Changing a nanobody against the Arf-GAP domain of CNT-1

The target is the Arf-GAP domain of Caenorhabditis elegans CNT-1 (Arf-GAP with ANK repeat and PH domain-containing protein).

Target sequence: TTAFEQVRRVPGNEVCADCGSPAPKWVSINLGVVLCIECSGAHRSLGVQTSKVRSLCMDSIDNELRDVLLALGNRQVNEIFLAHLPPADSIVPPQINEKSARPAREAWIKAKYVERRFAVAEDTRA

Starting nanobody, numbered sequentially rather than by an antibody scheme: QWQLVESGGGLVQAGGSLRLSCTASGFTVSTLDMGWYRQTAGNEREWVAFIYRRGIIEYADSVKGRFTISRDNAKNTVYLQMNSLKPEDTAVYYCAARDVGYIRYSWGQGTPVTVSS

Backbone model:
């Protein structure tokens, strides 16, 4: 069983953490989320200090990194970063889906991870 | 698969009350964000009342003090108690479930509510 297969079985990793696209093959190793190729590209624009993206299929994942990724995952991370997500018609910027264009993905991902706009209240002041 | 079934809608006089029910199958209502939305003809759905999985409750300004959202985990059901109804509350009311962990929404079929003057 490869690190790729193990990471994909973590709850939430069935779909991209940001847009919900099925079968994501990329990971942010410092955020602990698994991403589709389009959202991984948007994450690269944030810089490596914010999100360091790797291919699950093509990059080597050592045992220590694998263990961190197994401890996190999309469900847990989203429950932190989206803990105060407003009702659907009040979300600014609009939540993305698998058909969203790159600028919309970048705006959403920045609001979610950099601005922490939707996280728990004490986290949004940083 | 996930299903949400609304009931309890109907015709009521202004000032009256109705209780809407939303029974879920395929998931447990306490594990997700649950809400009620409404839609009038020619308009987008608007949120009405929302209960986060952790229990925090929010209401749209237009219904505060008149509507109450609650959930009964034993019956896997979410309720909307609507009091002091006004003609402008006339709409189709929809129950929704949101799983932020999986970026997933599920909607019911809607239950119409008509408030006559």

All structures here, and all verdicts on how a change affects binding, are computed rather than measured.

What does R54G do in the binder's CDR2?

Result: The change is predicted to be harmless, with binding about the same. R54 only grazes target A83, H84 and V120, and glycine makes no lasting contact, so this arginine probably contributes little. The starting design remains the incumbent, the best so far and the base for the next variant.

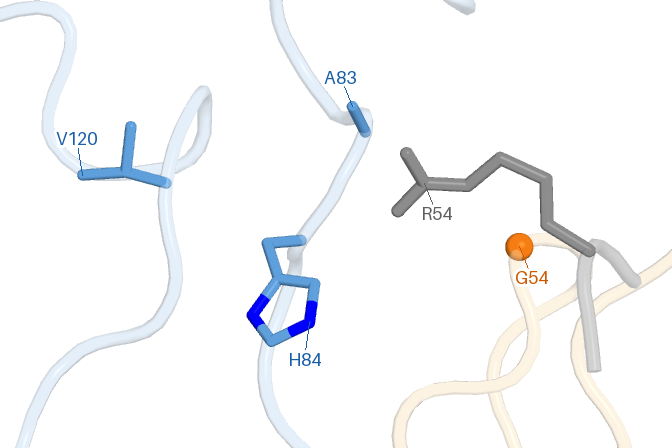
R54G, with the old side chain in gray, the new one in orange, and target A83, H84 and V120 in blue. Each close-up shows one of several predicted models, with close polar atoms joined by dashes; the text follows the consensus of the predictions, so the two can differ.

How does Y102R fare in CDR3?

Result: Computed binding goes up. The tyrosine lies against target P11, G12 and R75 and hydrogen-bonds to the G12 backbone. Arginine trades those contacts for a salt bridge with target E14, apparently a worthwhile exchange despite the positive charge of R75 nearby. This variant becomes the incumbent.

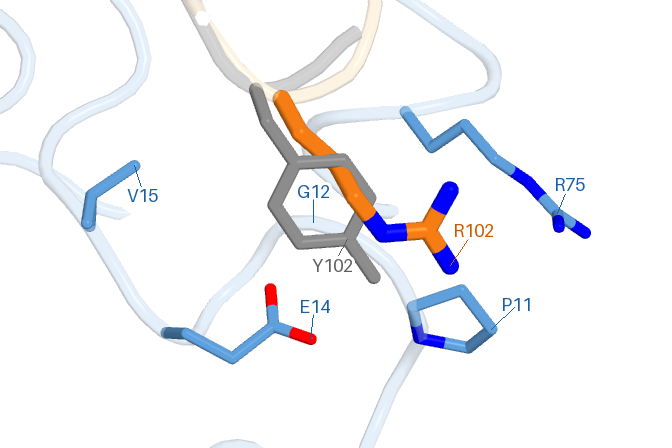
Y102R beside target P11, G12, E14, V15 and R75.

What if R102D reverses that charge?

Result: Computed binding drops sharply. The salt bridge to target E14 disappears, and aspartate only brushes R75 and L82, perhaps being too short to pair with R75. In the binder's framework, W47 also loses its packing against target D89 and its hydrogen bond to S90. R102 stays.

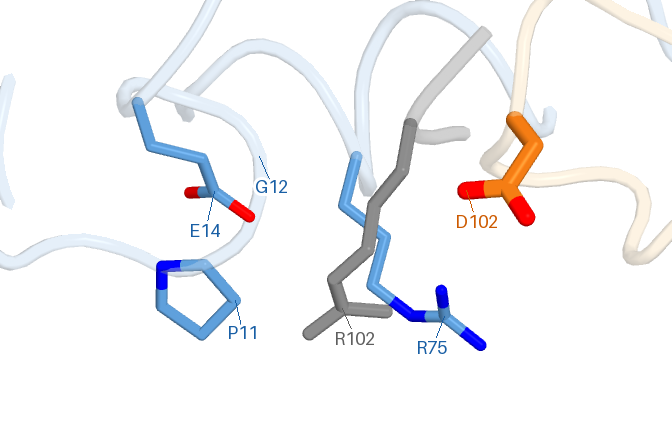
R102D with target P11, G12, E14 and R75.

What comes of Y52L in CDR2?

Result: It is predicted to impair binding severely. Y52 rests against H84 and L85 in a target loop and hydrogen-bonds to the L85 backbone. Leucine retains only the H84 contact, suggesting that a hydrophobic side chain without tyrosine's reach and hydroxyl is not enough. The incumbent stands.

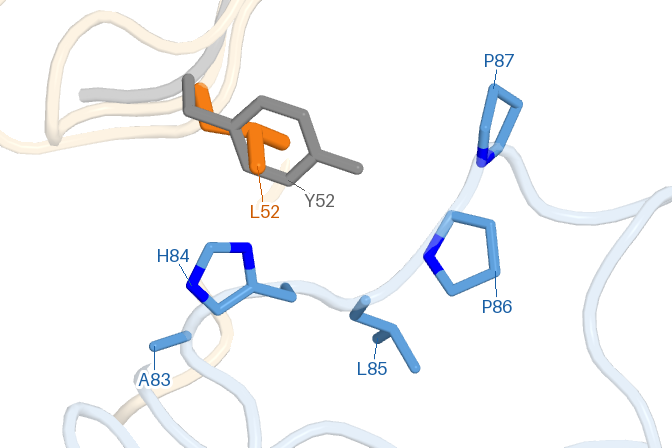
Y52L alongside target residues A83 through P87.

How does the extra carbon of V100I affect CDR3?

Result: Computed binding goes down. Both residues touch target L82 and hydrogen-bond through their backbone to N78, but isoleucine loses valine's contact with E79. The larger side chain may sit less comfortably against this target helix, and valine is kept.

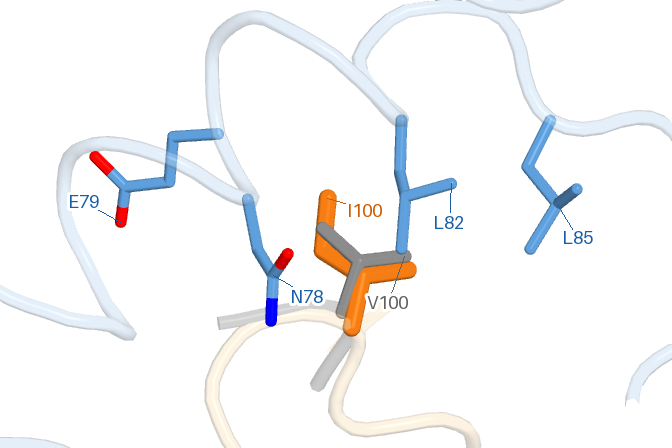
V100I near target N78, E79, L82 and L85.

What happens with R98Y, also in CDR3?

Result: This change is predicted to be very harmful. R98 lies along target L85 and hydrogen-bonds to the backbone of L85 and P86. Tyrosine still touches L85 and adds packing and a hydrogen bond with target Q95, but the backbone bonds vanish. Arginine's ability to donate to neighboring carbonyls seems the more valuable feature, and R98 remains.

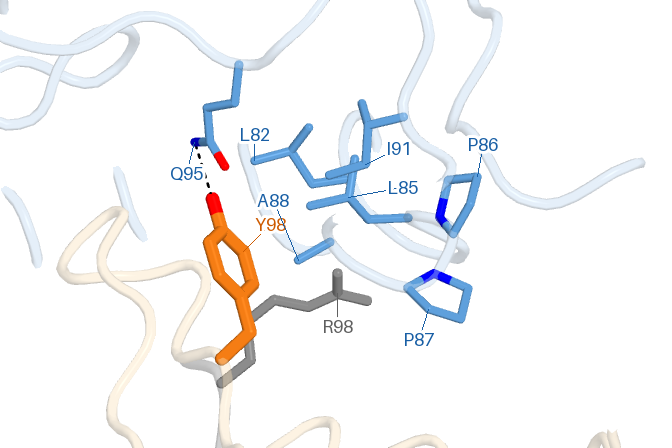
R98Y among target L82, L85 through A88, I91 and Q95.

What about a different ring in CDR2, with Y52H?

Result: Computed binding falls steeply. Histidine gives up tyrosine's contacts with target H84 and L85, including the backbone hydrogen bond, and scarcely reaches A83. It is aromatic and can form hydrogen bonds, but is probably too short to serve the same purpose. The change is dropped.

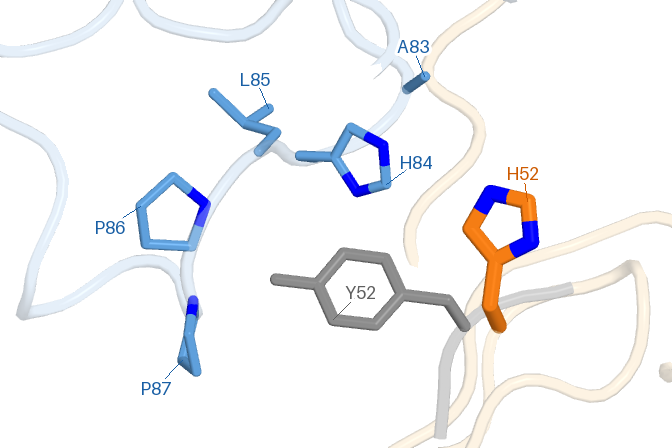
Y52H with target A83, H84, L85, P86 and P87.

What follows when G101S adds a side chain in CDR3?

Result: The change is predicted to impair binding. Serine preserves glycine's backbone hydrogen bond to target N78, touches R75 and hydrogen-bonds to E79. Meanwhile, binder R53 loses contacts with target E79, and binder Y52 no longer packs against target L85. Those shifts may outweigh the local gains. Glycine stays.

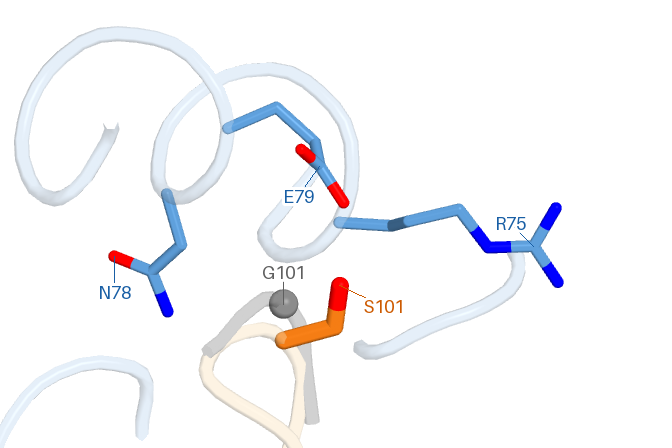
G101S next to target R75, N78 and E79.

How does R98W play out?

Result: Computed binding goes down by a wide margin. The variant cannot be placed reliably on the target, so its contacts offer no explanation. Losing arginine's hydrogen bonds to the backbone of target L85 and P86 is a plausible cause. The incumbent is unchanged.

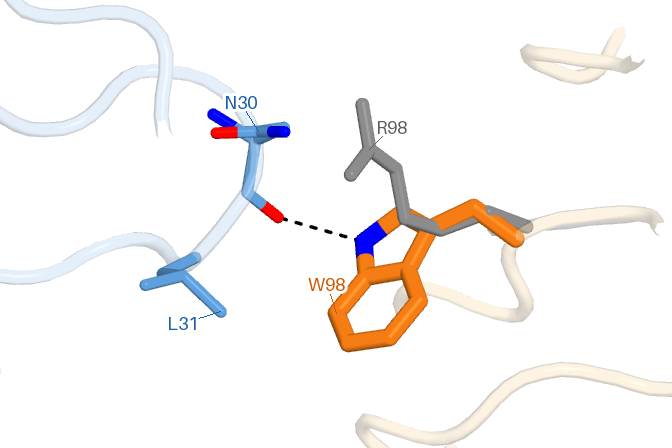
R98W, with the old binder laid onto the new pose and target N30 and L31 drawn.

What does an acidic side chain, Y52D, do in CDR2?

Result: It is predicted to be harmful. Aspartate makes only a glancing contact with target A83, leaving tyrosine's interactions with H84 and L85 unfilled. Binder R54 picks up contacts with target A83 and H84, which might help explain why the loss is milder than with leucine or histidine. Y52 is retained.

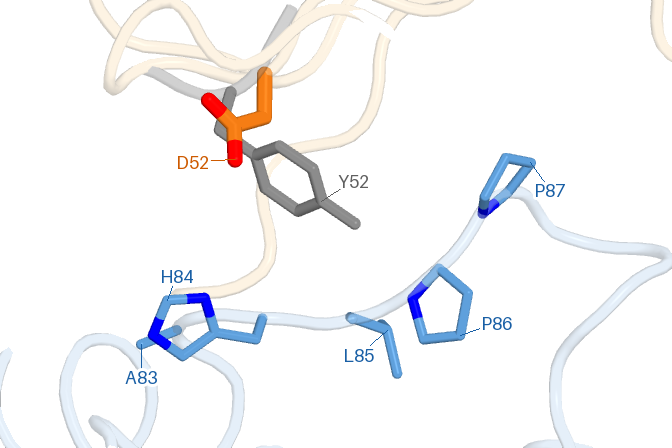
Y52D shown with target A83 through P87.

Where does R98L lead?

Result: Predicted binding is far weaker. Leucine can mimic the hydrocarbon stem of arginine, but its side chain cannot donate hydrogen bonds to target L85 and P86. That explanation rests on chemistry alone, since the modelled placement of this variant is too uncertain to interpret. The incumbent keeps R98.

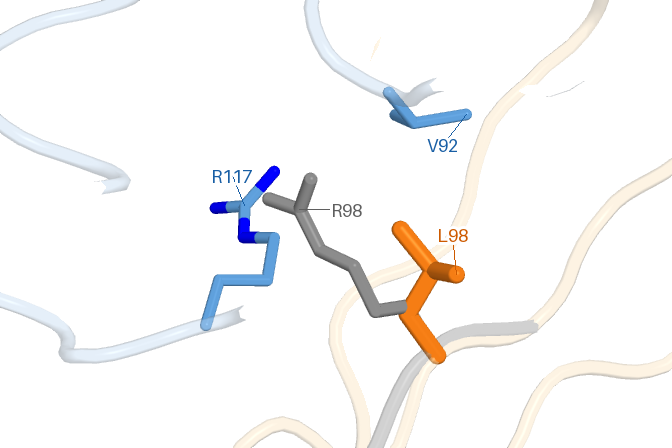
R98L, with the old binder superimposed on the new pose and target V92 and R117 drawn.

What is the effect of I103L, which moves a side-chain branch in CDR3?

Result: It is predicted to improve binding. Isoleucine touches target G20, whereas leucine settles against D18 in the same loop, possibly a better fit of shape. Binder R102 loses its salt bridge to target E14, so that pairing appears dispensable here. The incumbent is now Y102R+I103L.

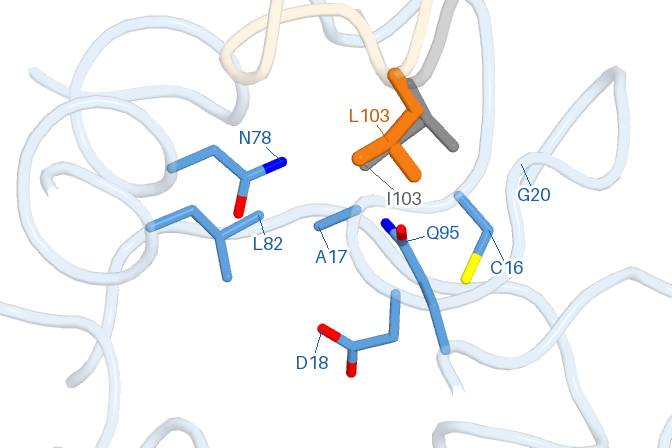
I103L with target C16, A17, D18, G20, N78, L82 and Q95.

How does Y52D behave in this new incumbent?

Result: Computed binding goes down again. Aspartate merely skims target A83 and H84, without tyrosine's packing or its hydrogen bond to the L85 backbone. Binder R102 regains its salt bridge with target E14, but this evidently does not compensate. Tyrosine stays.

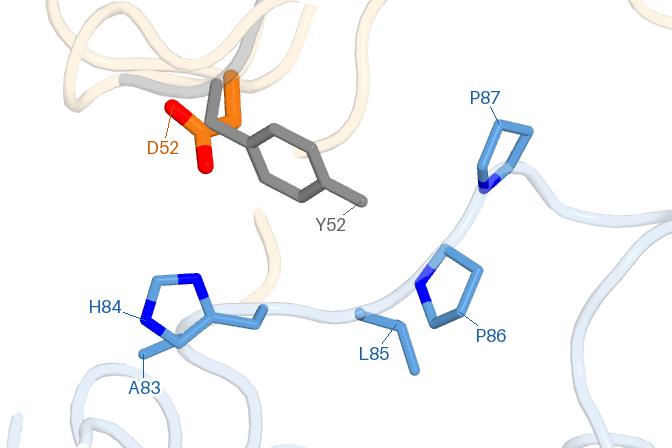
Y52D in the Y102R+I103L background, with target A83 through P87.

What does Y105H do near the end of CDR3?

Result: The change is predicted to be helpful. Tyrosine's hydrogen bond to target Q95 is lost and histidine has no consistent partner, so the local contacts do not explain the gain. The benefit may be indirect: binder Y37 now touches target P87, and binder R53 swaps a hydrogen bond to the backbone of target E79 for a salt bridge with its side chain. Y105H joins the incumbent.

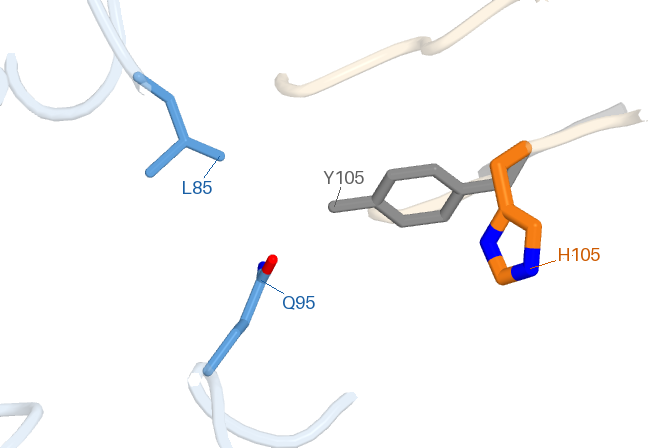
Y105H with target L85 and Q95.

What about a polar but uncharged side chain, with R98Q?

Result: Computed binding declines greatly. Glutamine keeps arginine's packing and hydrogen bond at target L85 but misses the P86 backbone. Binder R53 also loses its salt bridge to target E79, and binder W47 loses contacts with target D89 and S90. Arginine's longer, charged side chain may help hold the wider interface in register. R98 is kept.

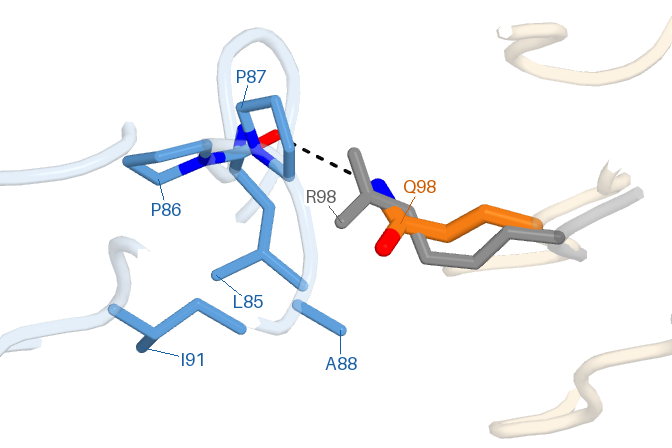
R98Q beside target L85, P86, P87, A88 and I91.

The best design overall is Y102R+I103L+Y105H. Its predicted binding is far better than that of the starting nanobody, and its interface is modelled with confidence.

Final sequence: QWQLVESGGGLVQAGGSLRLSCTASGFTVSTLDMGWYRQTAGNEREWVAFIYRRGIIEYADSVKGRFTISRDNAKNTVYLQMNSLKPEDTAVYYCAARDVGRLRHSWGQGTPVTVSS

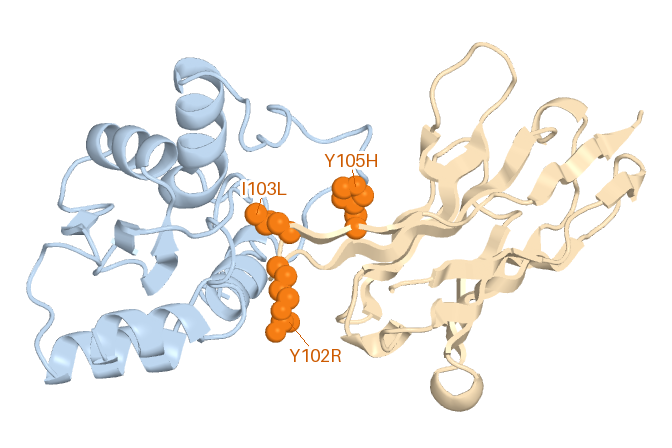
The whole final complex, with the target in pale blue, the binder in pale orange and the side chains changed by Y102R+I103L+Y105H as orange spheres.

The predictions favor a binder that grips the target loop from H84 to S90, particularly its backbone. That calls for tyrosine at binder position 52 and arginine at 98, long side chains that combine packing with hydrogen bonding. Binder Y37, W47, F50 and E58 also contact this loop, and binder R53 pairs with target E79, although no variant tests these positions.

Against the target helix carrying N78, E79 and L82, the predictions prefer compact binder residues: valine at 100 and glycine at 101. Further along CDR3 they favor arginine at 102, even though its salt bridge is absent from the final model, and leucine at 103, which ends up against target A17 and D18. Histidine is preferred to tyrosine at 105 without a direct contact to account for it.

The changes to avoid, by these predictions, are shorter side chains at binder position 52, aromatic or other uncharged replacements at 98, extra bulk at 100 or 101, and aspartate at 102. New contacts elsewhere do not make up for lost hydrogen bonds to the backbone of target L85 or P86 in any of these variants.